Q: The target is an anti-sigma factor antagonist from Nocardia: MYTSVMYGGGEEMSVLVDDNGLSVEVDRTGGALVISAHGDVDAMTADQLQSVLDRMSEAFEDADQAAPVIDLSGVGFLGSAGLSVLHAAATTVTPRRLRVVASGAAKRVIQVTGLDRMVSVYDDLASAGVGVR

The starting antibody Fv, numbered sequentially along each chain, is: VH: EVQLVQSGAEVKKPGSSVKVSCKASGYIPGFSFMHWVRQAPGQSLEWIGYIEPGSGQTDYNQKFKNRATLTVDNPTNTAYMELSSLRSEDTAFYYCVNQIGYSDYWGQGTLVTVSS VL: DIQLTQSPSTLSASVGDRVTITCRASESISDDDGNGLTWFQQKPGKAPKLLMYAGDVLQSGVPSRFSGSGSGTEFTLTISSLQPDDFATYYCQQRTSTTDSFGQGTKVEVK

The two are predicted to dock like this:
């Protein structure tokens, strides 16, 4: 398991990358916690995504904060291990509803498996309510 | 492959309630949804609702929302559908359906007969 | 609620025939990324059996003579060459984020 943290201008930004090419960025753009994944989320990489969510546990558990956003627009493959991570996150944020940005294959998997019954799915960050300046 | 075994047939009087059980066995990977569907003899399928066992989240067909209650007992992997205020129109086969990923697994069905 | 209407309600056919069953939805159930339309086969006295999901994806173990197509509000199930095992009732089902519904069924019977 590899962990890499990079700070961008303005808000704190964290990047977690492992040998299988998944990168995970954390950003508070627009007043909401946004966790962005790039690459594949499968049995080899899902623990990396889970570990980032665990580090952000206060944002997922604190009902006074806006519901977190998980941005999967950069995810090419979303396997059952990744779906389990999203399901656990959706349960943790209750009674708020987890927001997920997805398109293409990842969106199709979320819809066919019924995960969209547990989370709100959006085409982009703007439609998810993340501020655009 | 998951296997679903439902409780036996029931004969009920109008105005009473019925509770049908559905025990899941075998490998159940990841999250899933347990649906309940009924079919009156010789008629089409009718969706009642679902429960997500991990969170307990439910949703119901509007037709049944005030009479149906879906629950789970996770330690025994058993789902329950309770239907109250029974009428003769509720006579049907009741199926549990476990949606796991792309696949649906059906129980054998439970005949509930409502007659005076 | 999304209502599904199948046509025809009953279809008489012979072994070897090409059979087409249509399912129409009261509002669109697909977008650019996919759909939640599912097809089932049911024989008398048995629970329904999954044939296809996502409109056109064949369930494992289902013969290749079954195919699906369609999008938006109109979907079809096609049996390219009807076999004796295919005489049954066929249902479409949709799964949106909050509700499911079924078509009324299409009975395929011996001519």

A: All structures and binding outcomes here are computed, not measured.

Q: The first round is light R95N + light S97G. Both old residues graze target R117, with light R95 bringing a like charge near it. Should this be considered a gain-of-binding variant?

A: No, predicted binding is neutral, so the start remains the running best. Light N95 grazes target R117, and light G97 brushes target D116 and R117. Removing the like charge brings no evident net benefit.

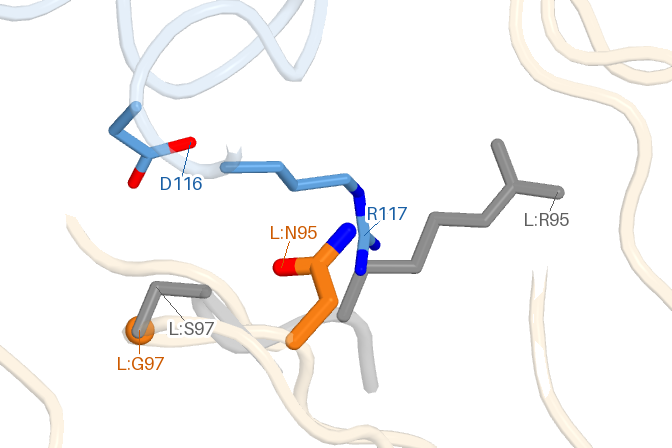
Light R95N + light S97G near target D116 and R117, with old side chains gray, new ones orange and target residues blue. Here and below, any dashes link polar atoms that lie close in one sampled model; only those that persist from model to model count as bonds in the text.

Q: Heavy Q99 hydrogen-bonds to target R117 and the backbone of V112. Light D33 salt-bridges target K107 and bonds to the backbone of G104. Is heavy Q99E + light D33Y favourable?

A: No, it is predicted to be highly unfavourable, with no reliable bound arrangement. Glutamate cannot donate a hydrogen bond as glutamine can, and tyrosine cannot form a salt bridge. Either could be responsible.

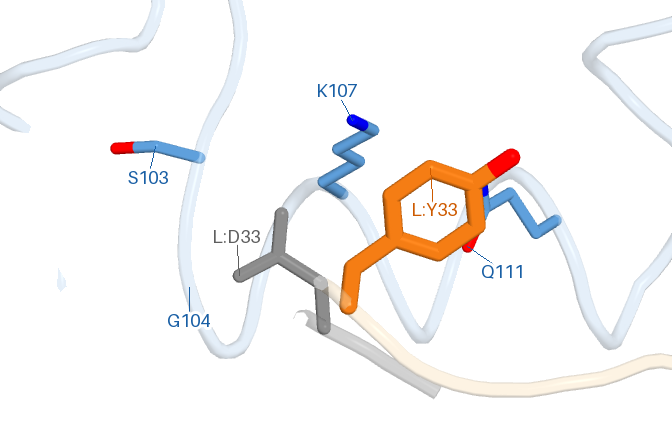
Light D33Y laid onto the earlier pose, beside target S103, G104, K107 and Q111.

Q: Light G36 makes no lasting contact with the target. Would swapping the running best for light G36L improve our hit?

A: Yes, a predicted improvement, and it becomes the running best. Leucine rests against target Q111, probably filling space beside that helix that glycine leaves empty.

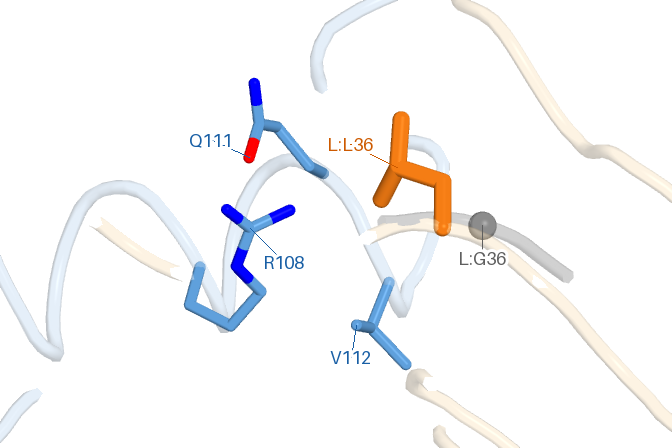
Light G36L beside target R108, Q111 and V112.

Q: Heavy Y50 lies against target R117. Would ordering heavy Y50K give me a better binder?

A: No, a far worse one by prediction, with no trustworthy placement on the target. An aromatic ring suits arginine's flat, charged tip, whereas lysine probably repels it.

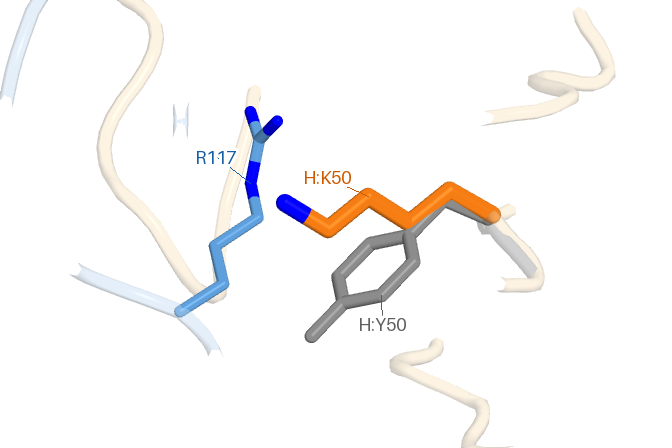
Heavy Y50K laid onto the earlier pose, beside target R117.

Q: Heavy F33 contacts target G114, R117 and M118, and light L36 contacts target Q111. Would heavy F33L + light L36A compromise the hold?

A: Unlikely; the predicted hold stays about the same, and the running best stands. Heavy L33 keeps only target G114, light A36 loses contact, and heavy Q99 loses its bond to target R117. However, heavy F31 picks up target G114 and M118, and heavy Q57 also reaches that methionine, which may compensate.

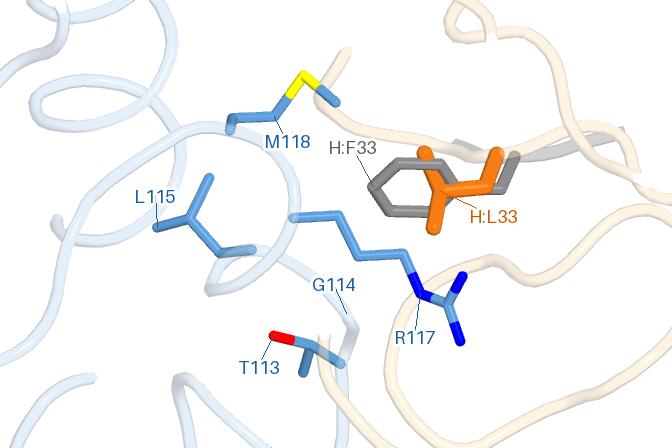
Heavy F33L beside target T113, G114, L115, R117 and M118.

Q: Heavy E52 hydrogen-bonds to target H87 and leans on both it and M118. Should heavy E52Y be considered a gain-of-binding variant?

A: No, it is predicted to lose a great deal of binding, and no dependable pose emerges. A bulky ring probably cannot reproduce the carboxylate's pairing with histidine.

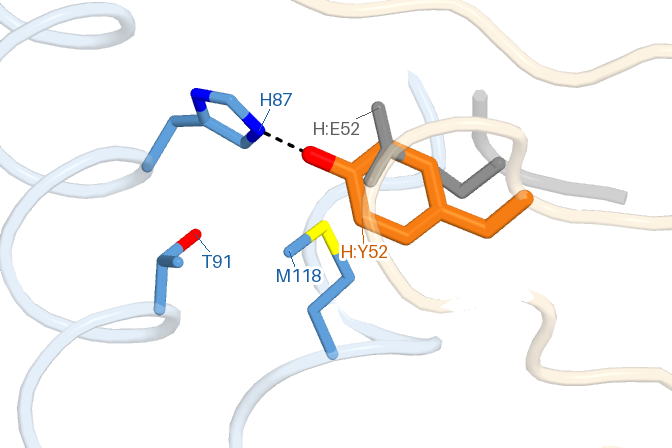
Heavy E52Y near target H87, T91 and M118.

Q: Heavy F31 sits against target L83, H87 and L115, and heavy F33 against target G114, R117 and M118. Is heavy F31Y + heavy F33Y favourable?

A: No, strongly unfavourable in the prediction, and the antibody docks differently. Heavy Y31 moves to target V112, T113, G114 and R117, hydrogen-bonding to R117 and the T113 backbone, while heavy Y33 loses contact. The added hydroxyls may suit the original, largely nonpolar patch poorly, though their effects cannot be separated.

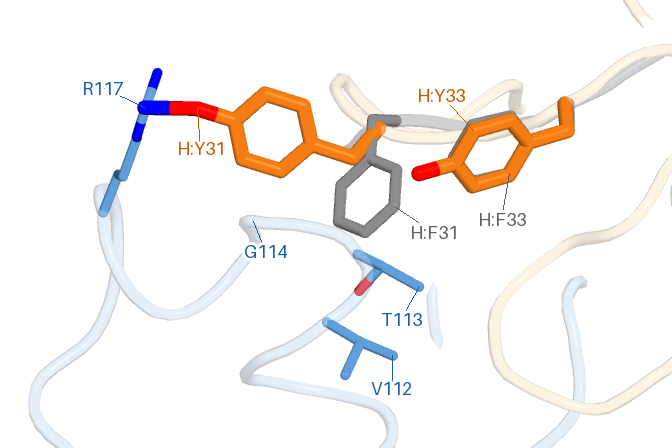
Heavy F31Y + heavy F33Y near target V112, T113, G114 and R117, with the old binder laid onto the new pose.

Q: Heavy F33 and heavy Y50 flank target R117, with the phenylalanine also touching target G114 and M118. Would swapping to heavy F33Y + heavy Y50P improve our hit?

A: No, a large predicted setback. Both still touch target R117, and heavy Y33 bonds to the target G114 backbone but leaves M118. Target R117 trades its bond with heavy Q99 for a salt bridge with heavy D59 and a backbone bond with light T96. These apparently fail to offset the lost packing, and proline may also distort its strand.

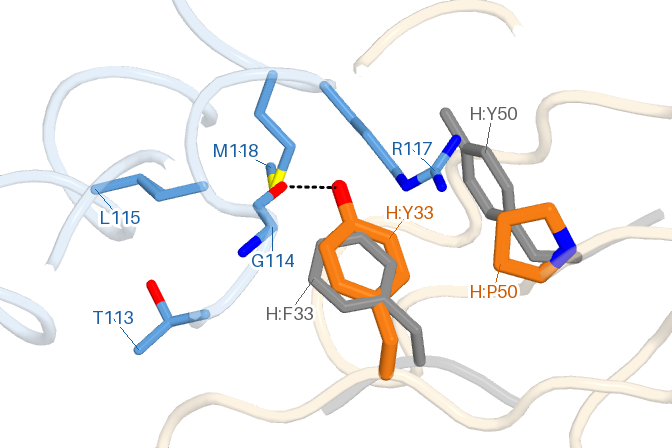
Heavy F33Y + heavy Y50P beside target T113, G114, L115, R117 and M118.

Q: Light G34 only skims target R108. Would ordering light G34Y give me a better binder?

A: No, a predicted equivalent, so it is not kept. Tyrosine contacts target G104 and R108 and bonds to the G104 and A105 backbones, while light D31 gains a bond to target Q111. Light D33 loses its salt bridge to target K107, so the changes may cancel.

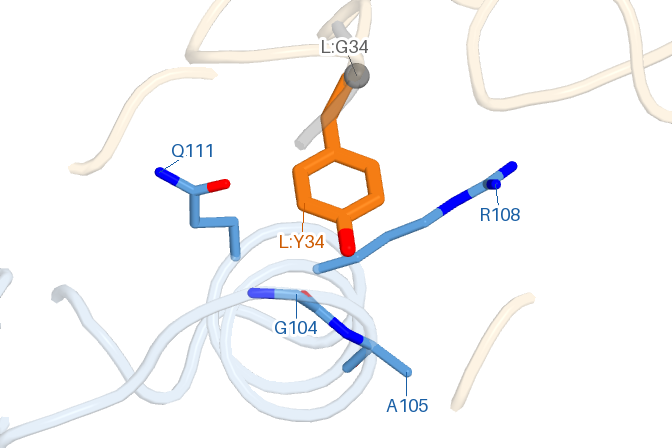
Light G34Y beside target G104, A105, R108 and Q111.

Q: Heavy E52 bonds to target H87 and touches M118. Would heavy E52I compromise the hold?

A: Yes, severely, according to the prediction. Isoleucine keeps target M118 but abandons H87. Heavy F33 loses target M118 and heavy Q99 its bond to target R117, although light D31 and light T96 gain hydrogen bonds. Together with heavy E52Y, this suggests that the histidine needs a well-placed polar partner.

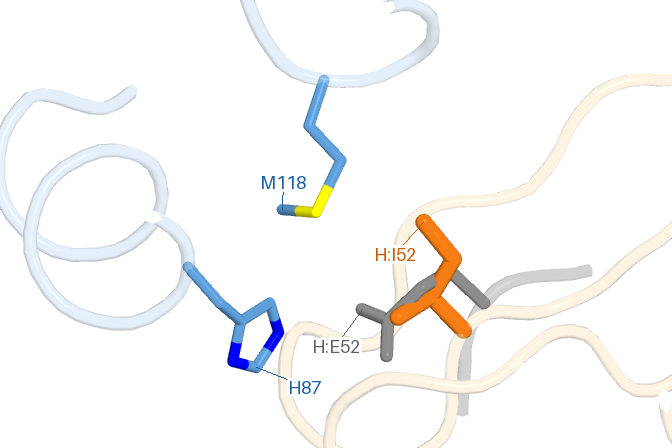
Heavy E52I near target H87 and M118.

Q: Heavy G30 just brushes target S84, and light S97 now rests on target D116. Should heavy G30S + light S97D be considered a gain-of-binding variant?

A: No, the predicted loss is large, with no convincing pose. The new aspartate may repel target D116, or the heavy loop may need glycine's flexibility.

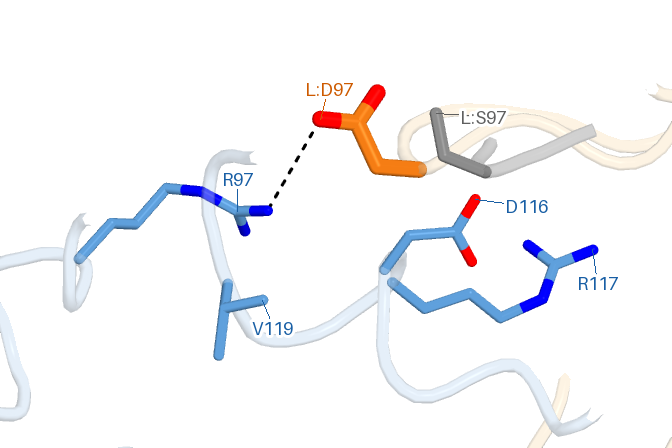
Light S97D near target R97, D116, R117 and V119.

Q: Light R95 makes only glancing contact with target R117. Is light R95H favourable?

A: No, it is predicted to be very unfavourable. Histidine grazes the same residue, while light D31 gains a bond to target Q111 and light D33 packs against target K107. These contacts do not explain the drop, especially as the earlier pair containing asparagine here was tolerated.

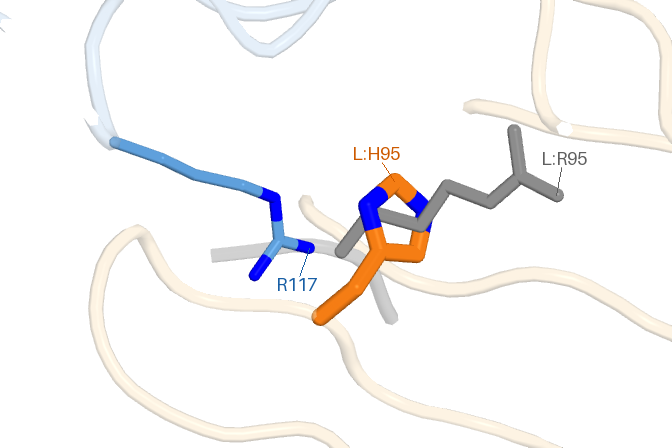
Light R95H near target R117.

Q: Light D33 engages target G104, K107 and R108, and light D100 salt-bridges target R117. Would swapping to light D33Y + light D100Q improve our hit?

A: No, a predicted setback. Light Y33 lies against target S103 and G104 and keeps the backbone bond to R108, while light Q100 hardly reaches target R117. Losing the salt bridges to target K107 and R117 probably outweighs a new bond from light D31 to target Q111. A pose survives with light Y33, hinting that heavy Q99E contributed to the second round's result.

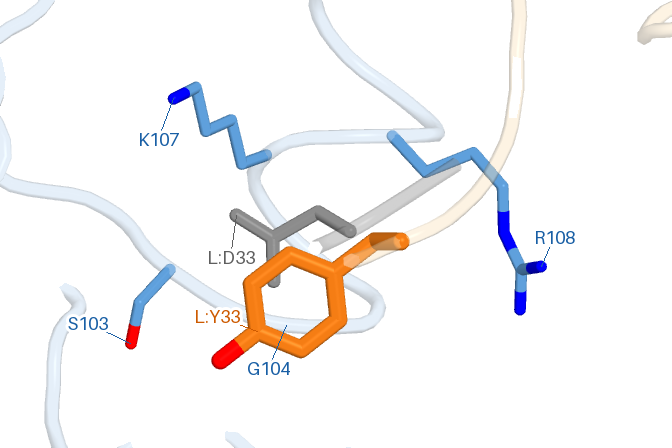
Light D33Y beside target S103, G104, K107 and R108.

Q: Heavy G101 skims target V112 and T113, and light N35 skims target R108. Would ordering heavy G101L + light N35G give me a better binder?

A: Yes, a better one by prediction, and both replacements join light G36L in the running best. Heavy L101 reaches target S80, while light G35 makes no lasting contact. The gain comes despite light D31 and light D33 losing their salt bridges to target K107. Added packing or a more flexible light loop could account for it.

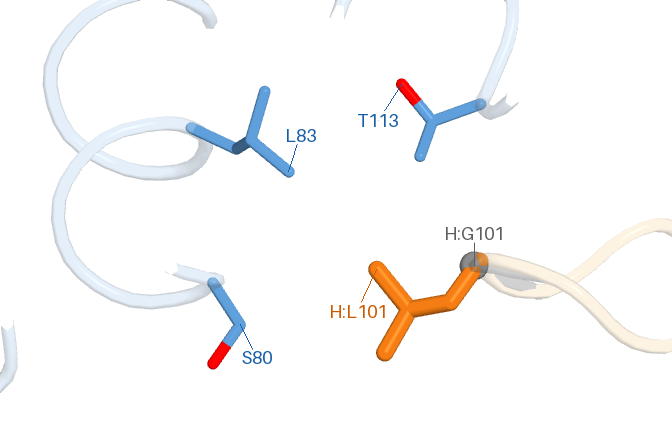
Heavy G101L beside target S80, L83 and T113.

Q: Heavy F33 covers target G114, R117 and M118, and light D33 now has just a backbone bond to target R108. Would heavy F33Y + light D33P compromise the hold?

A: Yes, the predicted hold weakens, so the running best stays. Light P33 preserves that bond, and light R95 no longer crowds target R117 with like charge. Heavy Y33 again bonds to the target G114 backbone and gives up M118. Every variant with this tyrosine fares worse, which makes it suspect, but it never appears alone.

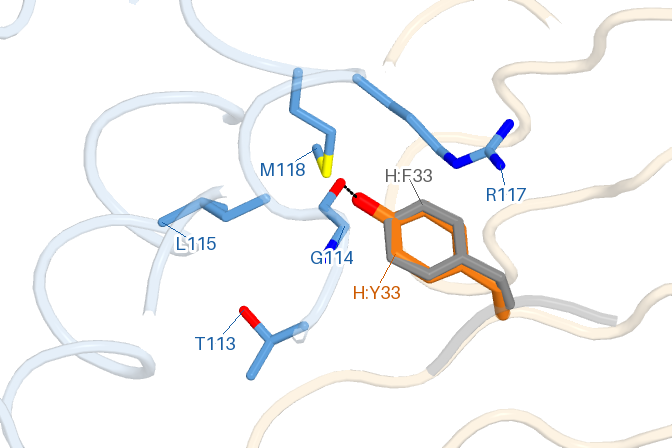
Heavy F33Y beside target T113, G114, L115, R117 and M118.

Q: Light T98 has no persistent target contact. Should light T98S be considered a gain-of-binding variant?

A: No, predicted binding is neutral, and it is not kept. Serine also stays clear of the target, so the missing methyl group probably matters little.

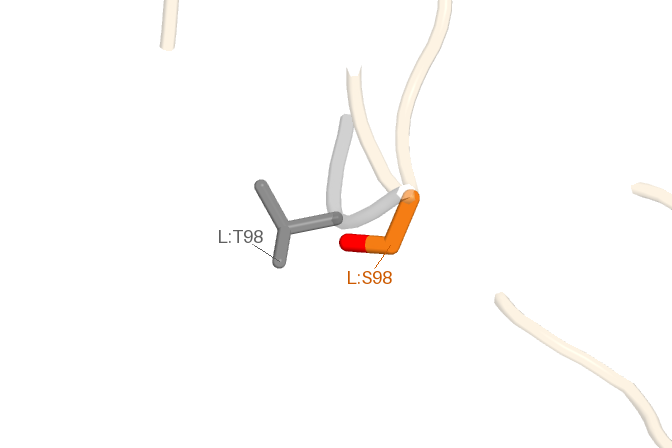
Light T98S, with no target residue close enough to draw.

Q: Which design is best overall?

A: The one carrying light G36L + heavy G101L + light N35G. It is predicted to bind far better than the start, with moderate confidence in its interface: VH: EVQLVQSGAEVKKPGSSVKVSCKASGYIPGFSFMHWVRQAPGQSLEWIGYIEPGSGQTDYNQKFKNRATLTVDNPTNTAYMELSSLRSEDTAFYYCVNQILYSDYWGQGTLVTVSS VL: DIQLTQSPSTLSASVGDRVTITCRASESISDDDGGLLTWFQQKPGKAPKLLMYAGDVLQSGVPSRFSGSGSGTEFTLTISSLQPDDFATYYCQQRTSTTDSFGQGTKVEVK

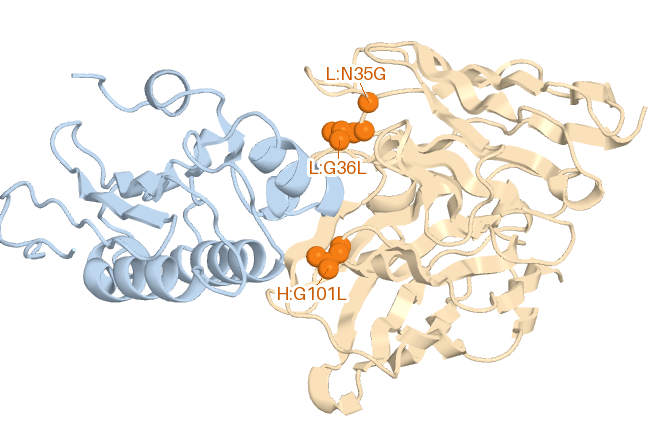
The final complex, with the target pale blue, the binder pale orange and side chains that differ from the start as orange spheres.

Q: What does this target want from a binder?

A: The predictions favour nonpolar cover over target L83, L115 and M118, supplied by heavy F31 and heavy F33, and a hydrogen-bonding glutamate at heavy 52 for target H87. Target R117 is best served by an aromatic ring at heavy 50 and an acid at light 100, with heavy Q99 bonding to the nearby target V112 backbone.

They also favour leucine in place of glycine at light 36, against target Q111 and V112, and at heavy 101, against target S80, although the latter's benefit is seen only alongside light N35G. The salt bridges to target K107 appear dispensable, with light D31 pairing with target R108 in the final design.

The predictions argue against a positive charge at heavy 50, tyrosine or isoleucine at heavy 52, and histidine at light 95. Less certainly, since these come only in pairs, they disfavour tyrosine at heavy 31 or 33 and acids at heavy 99 or light 97. Extra hydrogen bonds do not reliably help when they displace existing contacts.